Scientist: The target is SFRICE_004315, from Noctuidae: MNLTGSFNVVVTRLDICHGPKRNDCTNIHATIKNNVSLDVDVVVTENMSPNKAKVFAISNGNEMMRLQLSKPCENLFVNPILTNLVNLTKNCIVKKGHYKFSLNYEEILRAYYGGLHLYGLYTFKSILYGDQCNFSCTIIEVQISRT

The starting design is a minibinder of 94 residues: MKLKKISSVEEFADYFEDDKDEDVVERVLAMADADNDEIPDVESDDYDTLYLRDLETKTAYYILQNNETGEKAYAVFELTDDGKVKFKGFYVEE

Here is the predicted structure of the unmutated complex.
């Protein structure tokens, strides 16, 4: 999936949600920076394998995308995010630890979305979790406009 | 990549040889049999799923990818003006 042409991204809202499992294996705090980035502070309280991922995109009340992954560590979109930001083993285990990083949403969208007309106001819900606990659940509202 | 149209529901179901995938297949097939604005929300240990709407082409795709083989099966729909989907066919990669 590939966005064609030039576009701008403005992050307008960020919420931390609760994933599908009863327990969390992380504590996550995040804030919007410069209207395009997220400053993220993640404490991983026990080693866990994030072996399920879901991404939902909604615009104007319409579900535009629903992605469900059973092996996110092997996914070409998800693996680079995980390996660059946390200590991820080759066996798909995130190590206990404290991680601080920034995510530039314009860079993420430019790298991994495209070929579709995604202009407008979108709400992305992204969930990453394992068999026993949640890793992350975020709701991000993004304005995507043509430059 | 070239897609081959699957001529029947039974042929599409034959792509799923394991009983553990039956729920995904049955939900996708239910979309083909009825005017329905609900999209299956199923989990599988063997398949990734992607539902995708393209408003420019008025097309929706429900794509199943086998995690071990990389093979993909496609259910393709026309998006109607009332927000519903009209089934157009099943496809696989050649």
């Amino acid at each position: 999936m590939n966005l064609t042409g030039s576009f701008n991204v403005v992050v307008t809202r960020l919420d931390i949600c609760h994933g599908p499992k009863r327990n969390d294996c992380t504590n996550i705090h995040a804030t919007i920076k410069n209207n395009v980035s997220l400053d993220v502070d993640v404490v991983v309280t026990e080693n866990m394998s994030p072996n399920k991922a879901k991404v939902f995109a909604i615009s104007n009340g319409n579900e535009m995308m629903r992605l469900q992954l059973s092996k996110p560590c092997e996914n070409l979109f998800v693996n680079p995010i995980l390996t660059n930001l946390v200590n991820l083993t080759k066996n798909c285990i995130v190590k206990k630890g404290h991680y601080k990083f920034s995510l530039n949403y314009e860079e993420i969208l430019r790298a991994y979305y495209g070929g579709l007309h995604l202009y407008g106001l979108y709400t992305f819900k992204s969930i990453l979790y394992g068999d026993q606990c949640n890793f992350s659940c975020t709701i991000i509202e993004v304005q995507i406009s043509r430059t | 990549m070239k897609l081959k149209k699957i001529s029947s529901v039974e042929e599409f179901a034959d792509y799923f040889e394991d009983d553990k995938d039956e729920d995904v297949v049955e939900r996708v097939l239910a979309m083909a049999d009825a005017d329905n604005d609900e999209i299956p929300d199923v989990e599988s240990d063997d398949y990734d799923t992607l539902y995708l709407r393209d408003l420019e082409t008025k097309t929706a795709y429900y794509i199943l990818q086998n995690n071990e083989t990389g093979e993909k099966a496609y259910a393709v729909f026309e998006l109607t003006d009332d927000g519903k989907v009209k089934f157009k066919g099943f496809y696989v990669e050649e």

Where do they meet?

Colleague: The binder's second strand pairs with the target strand around M64 to Q68, laying binder L50 and L52 against target M65, L67 and L116. The preceding binder loop reaches target K52, K54, R66 and Q68, and the following loop reaches target H117. These structures and all effects on binding are a prediction model's presumably reasonable guesses, not measurements.

Scientist: What happens with D45E+L50N+R53I+E56Q?

Colleague: Binder D45 forms a salt bridge with target K52, L50 rests on target M65 and L67, R53 bonds to the backbone of target E63 and M64, and E56 bonds to target H117. The modelled interface deteriorates sharply, and the variant has no reliable placement. Polar asparagine may suit the hydrophobic patch poorly, but any of the four replacements could contribute.

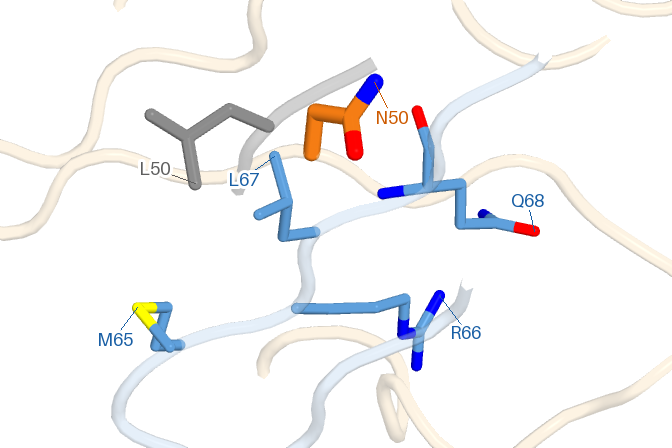
L50N is overlaid on the earlier pose near target M65, R66, L67 and Q68, with the old side chain gray, the new one orange and target residues blue. Only one of the repeated predictions is pictured each time, with dashes for its possible hydrogen bonds; a bond that most other predictions lack is treated as absent in the text.

Scientist: How about D41V+N67Y on the starting design?

Colleague: Both sit in loops, with D41 hydrogen bonding to target Q68 and N67 to target S70. Predicted binding is weaker. V41 trades its bond for contact with target R66, while Y67 bonds to target S70 and K71. Binder Y47 gains a backbone bond to target S70, but E56 loses its bond to target H117. The losses may outweigh the gains.

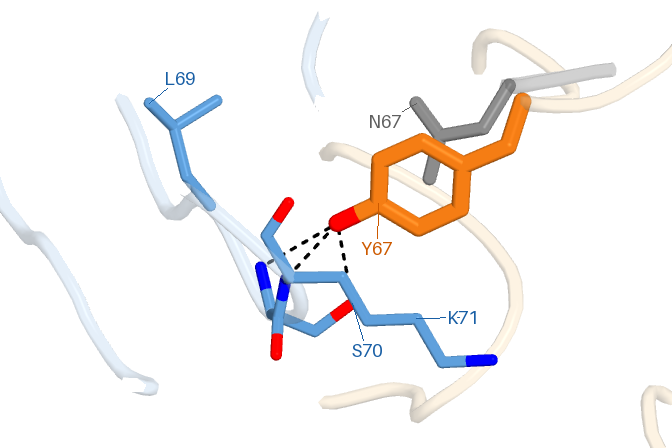
N67Y is shown near target L69, S70 and K71, with the old binder overlaid on the new pose.

Scientist: And L50E+N67Q?

Colleague: L50 covers target M65 and L67, and N67 bonds to target S70. Predicted binding is far weaker, with no trustworthy arrangement of the chains. Burying a carboxylate against hydrophobic side chains is costly, so L50E is the likelier cause, though it is not isolated.

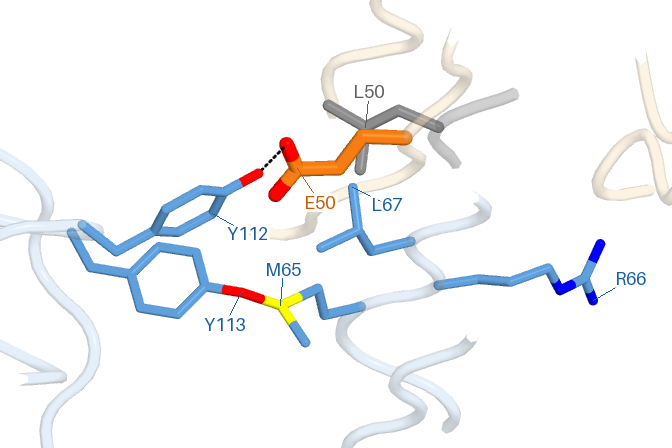
L50E is shown with target M65, R66, L67, Y112 and Y113.

Scientist: What does E43T+L50K do?

Colleague: Loop residue E43 makes a salt bridge with target K54, and L50 has the same hydrophobic partners. The modelled interface deteriorates, and the binder's position is uncertain. Threonine cannot keep the charge pairing, and lysine probably fits the patch less well than leucine.

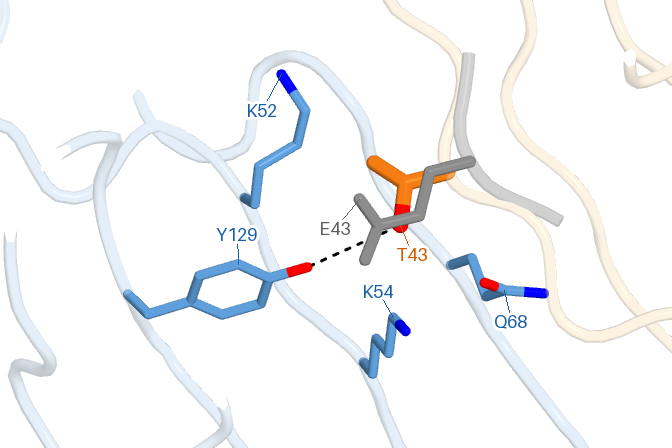
E43T is shown with target K52, K54, Q68 and Y129.

Scientist: What about D41N+Y47L?

Colleague: D41 bonds to target Q68, while Y47, in the second strand, only grazes target S70. Predicted binding is about the same. N41 keeps the hydrogen bond and L47 reaches target S70 through its backbone, so the new side chains seem to add little. The starting design remains the running best.

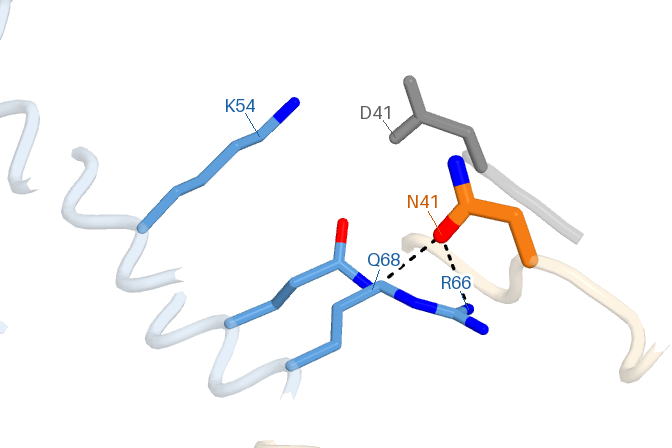
D41N is shown with target K54, R66 and Q68.

Scientist: How does D48R+T49V fare?

Colleague: In the pairing strand, D48 touches target L69 and bonds to target S70, while T49 holds target Q68 through backbone and side chain. The modelled interface deteriorates greatly, leaving no dependable pose. Arginine may be repelled by target K71, and valine lacks threonine's hydroxyl, but their effects cannot be separated.

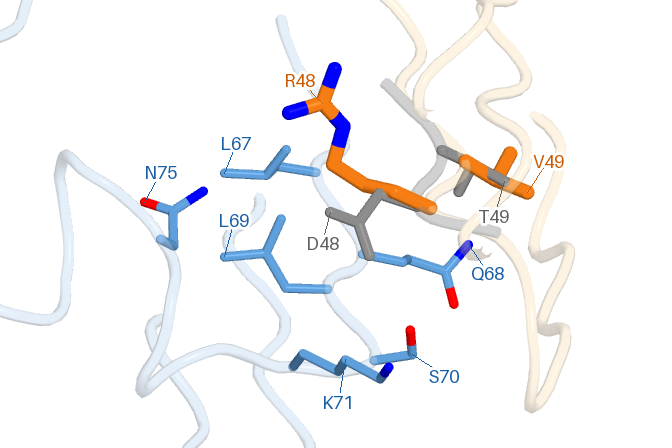
D48R+T49V is overlaid on the earlier pose beside target L67, Q68, L69, S70, K71 and N75.

Scientist: And E26D+V42I?

Colleague: E26, in the second helix, has no lasting target contact, and the loop backbone at V42 bonds to target Q68. Predicted binding is stronger, making this the running best. I42 keeps that bond and D26 still has no steady partner, so the contacts do not explain the gain.

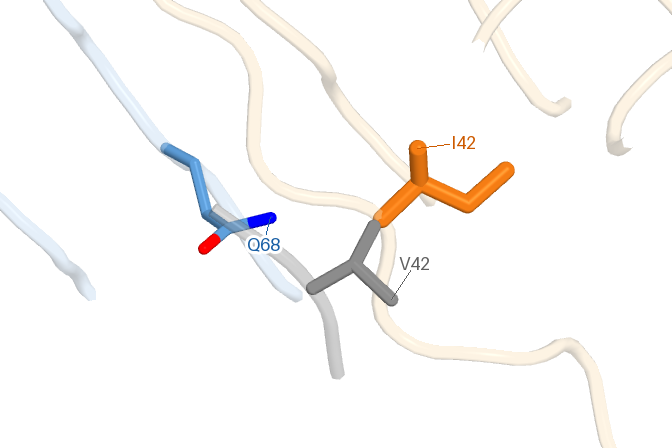
V42I is shown with target Q68.

Scientist: What if F12L+V25T+I39V+L79I is added to that?

Colleague: Only loop residue I39 steadily contacts the target, through a backbone bond to R66. F12 and V25 lie in helices, and L79 in the fourth strand. The modelled interface improves, and all four replacements carry forward. V39 keeps its bond, binder D41 settles against target R66, and the salt bridge to target K52 passes from binder D45 to E43. The loop may sit more favorably, though no single replacement can be credited.

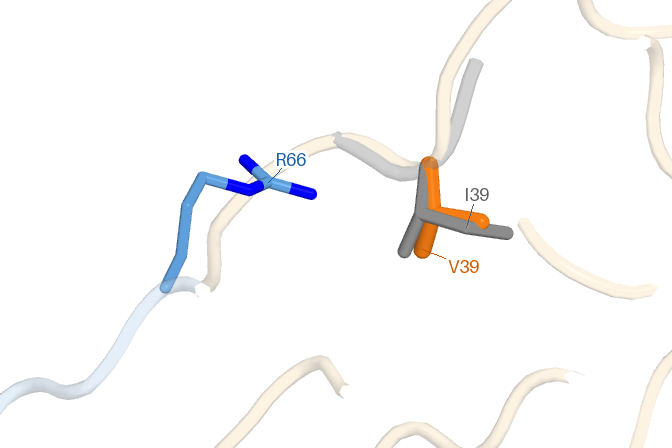
I39V is shown with target R66.

Scientist: What comes of Y47M+L52I?

Colleague: Y47 skims target S70, and L52, further along the strand, lies against target M65. Predicted binding is weaker than for the running best. M47 makes a backbone bond to target S70, and I52 touches target M65, Y113 and L116. However, binder E43 loses its bridge to target K52, and T49 its side-chain bond to target Q68. Isoleucine branches nearer the backbone and might shift the strand.

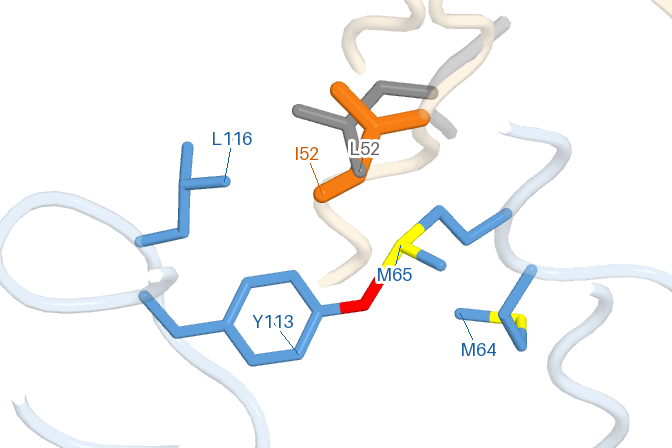
L52I is shown with target M64, M65, Y113 and L116.

Scientist: And D48E+Y51F?

Colleague: D48 touches target L69 and bonds to target S70, while Y51 pairs with and leans on target R66. The modelled interface deteriorates. F51 preserves its contacts, but E48 keeps only target L69. Elsewhere, target K52 switches back to binder D45, D41 regains its bond to target Q68, and N67 leaves target K71. A carboxylate stripped of its hydrogen bonds may be the cost.

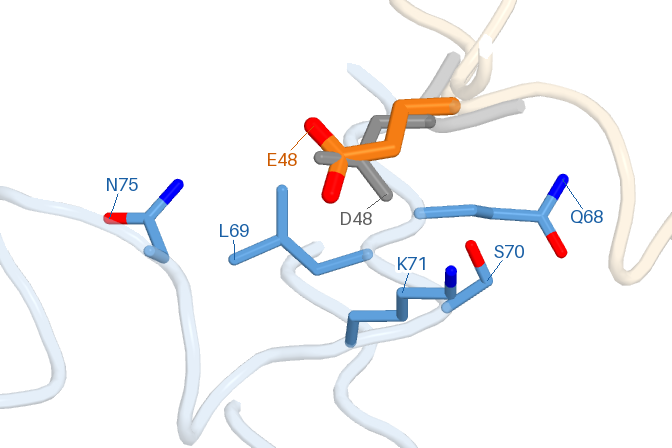
D48E is shown with target Q68, L69, S70, K71 and N75.

Scientist: How about D48M+L55E?

Colleague: D48 has those same contacts with target L69 and S70, and loop residue L55 rests on target M64. The modelled interface improves, and this becomes the running best. M48 lies against target L67 and L69, while E55 only brushes target N62 and M64. Binder D45 swaps a bond to target S70 for a bridge to target K71. The backbone bond to target R66 moves from binder V39 to P40, and a bond to target Q68 from T49 to D41. Methionine plausibly compensates for the lost hydrogen bonds with hydrophobic packing, as glutamate could not, although L55E may contribute.

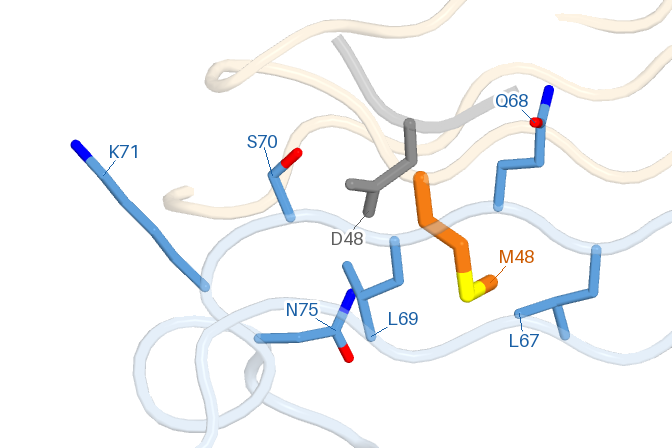
D48M is shown with target L67, Q68, L69, S70, K71 and N75.

Scientist: What does L52Y+D54E do from there?

Colleague: L52 now nestles among target M65, Y113 and L116, and D54, in the same strand, bonds to the backbone and side chain of target H117. Predicted binding is much weaker. Y52 retains only target L116, E54 has no stable contact, and binder E56 slips off target H117, though E55 gains contact with target M64. Both new side chains may be too long for their sites.

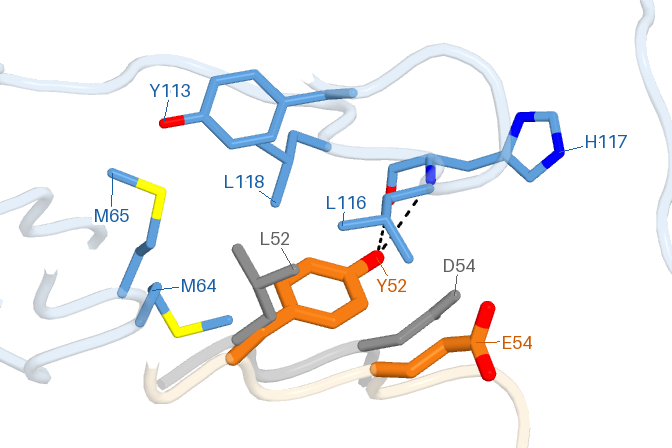
L52Y+D54E is shown with target M64, M65, Y113, L116, H117 and L118.

Scientist: And L50F+L52S?

Colleague: Together these leucines cover target M65, L67, Y113 and L116. The modelled interface deteriorates severely. F50 keeps target M65 and L67, but S52 hardly reaches its neighbors, and binder P40 and D41 lose contacts with target R66. Small, polar serine probably leaves the patch underfilled, though phenylalanine's bulk could also matter.

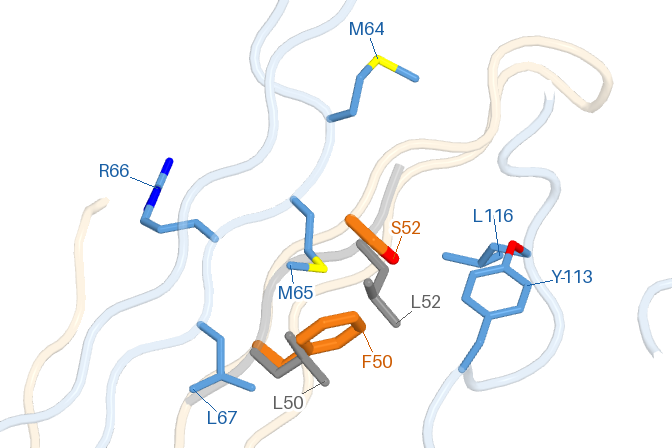
L50F+L52S is shown with target M64, M65, R66, L67, Y113 and L116.

Scientist: What about E43V+Y61D?

Colleague: E43 bridges target K52 and K54 and touches target Q68, while Y61, in the third strand, grazes target L116. Predicted binding is weaker. V43 only skims target Q68 and S70, D61 has no steady partner, and binder D45 loses its bridge to target K71. Removing the acid between the lysines is a likely contributor.

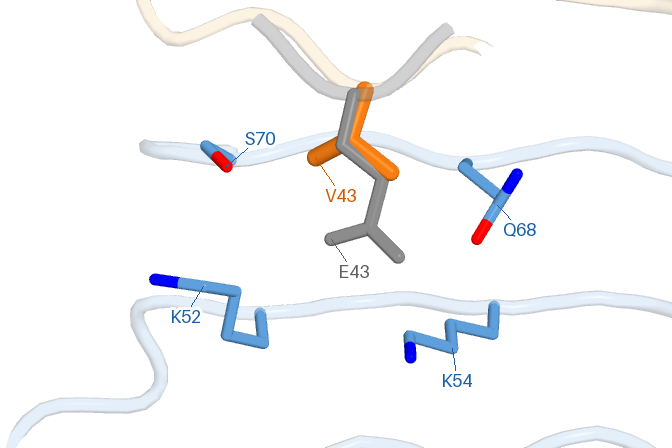
E43V is shown with target K52, K54, Q68 and S70.

Scientist: How does D45K+N67H turn out?

Colleague: D45 pairs with target K71, and N67 now bonds to target N75. The modelled interface deteriorates. H67 contacts target K71, E74 and N75 and makes a backbone bond with target L76, but K45 scarcely meets target S70 and K71. Turning a salt bridge into like charges probably costs more than histidine adds.

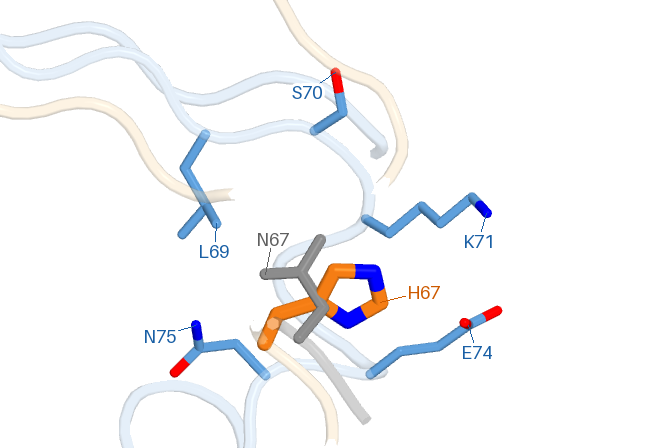
N67H is shown with target L69, S70, K71, E74 and N75.

Scientist: And M1W+V39Q+D41W+T49H?

Colleague: Binder M1 has no steady contact, V39 brushes target R66, D41 bridges target R66 and bonds to target Q68, and T49 pairs with that glutamine's backbone. Predicted binding is far weaker, and the binder cannot be placed reliably. Lost charge pairing and crowding near the strand are plausible causes, but the four replacements obscure which matters.

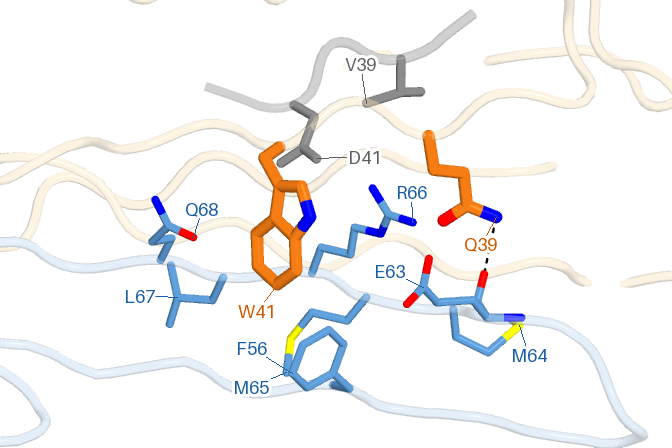
D41W+V39Q is shown with target F56, E63, M64, M65, R66, L67 and Q68.

Scientist: What happens with Y47W+Q65M?

Colleague: Y47 lightly touches target Q68, and Q65, in the third strand, rests on target F77. The modelled interface is essentially unchanged in quality, so the running best stays. Both new residues keep those contacts, and binder E55 settles on target M64. These positions appear to tolerate some variety.

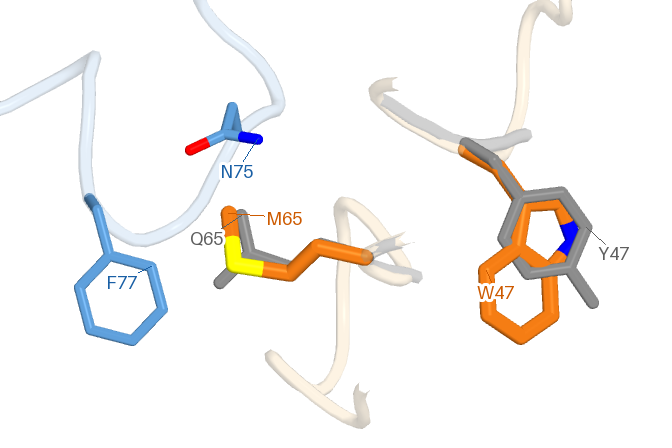
Y47W+Q65M is shown with target N75 and F77.

Scientist: And R53M+E56N?

Colleague: R53 pairs with and lies against target M64, while E56 touches target H117 and bridges target R146. Predicted binding is much weaker. M53 keeps its contacts and E55 gains a bond to target N62, but N56 loses the bridge and only grazes target H117. Binder D54 also loses its bonds to that histidine. This suggests that the acidic contacts matter, without ruling out R53M.

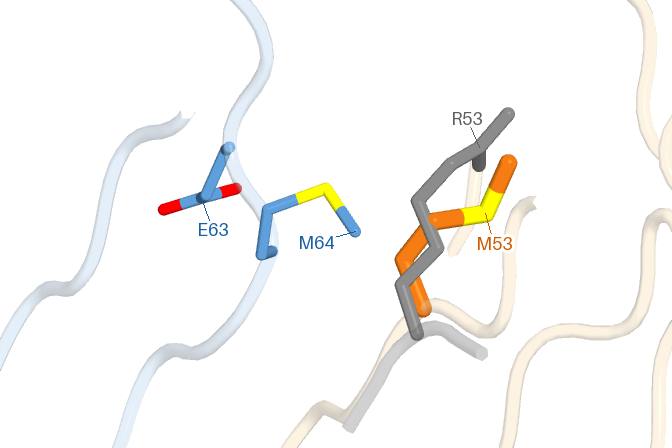
R53M is shown with target E63 and M64.

Scientist: Which design is best overall?

Colleague: The one carrying F12L+V25T+E26D+I39V+V42I+D48M+L55E+L79I: MKLKKISSVEELADYFEDDKDEDVTDRVLAMADADNDEVPDIESDDYMTLYLRDEETKTAYYILQNNETGEKAYAVFEITDDGKVKFKGFYVEE

Its predicted binding is far stronger than the starting design's, and its interface is modelled with confidence.

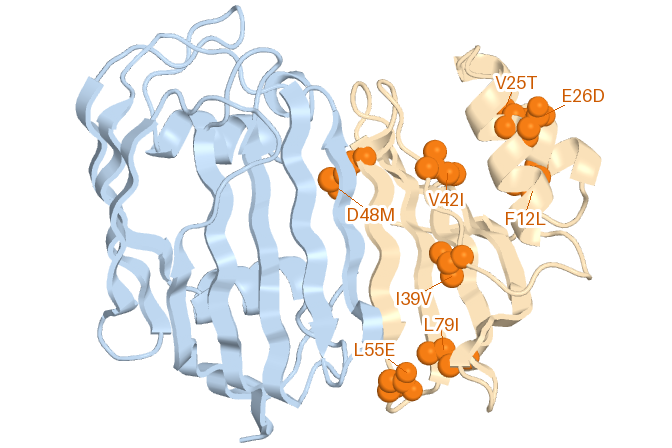
The whole final complex shows the target in pale blue and the binder in pale orange, with side chains that differ from the start as orange spheres.

Scientist: So what does this target want from a binder?

Colleague: The predictions favor a strand whose backbone, at binder T49, Y51 and R53, pairs with target Q68, R66 and M64. The alternating binder residues M48, L50 and L52 supply hydrophobic side chains for target M65, L67, L69, Y113 and L116. Acids flank that strand. On one side, binder D41 meets target R66, E43 meets target K52 and K54, and D45 meets target K71. On the other, D54 and E56 hold target H117, with E56 also reaching target R146.

Because the replacements come in groups, individual preferences remain inferences. Still, the predictions favor keeping those acids and the leucine at binder position 52, while avoiding polar or charged residues at 50 and long charged ones at 48.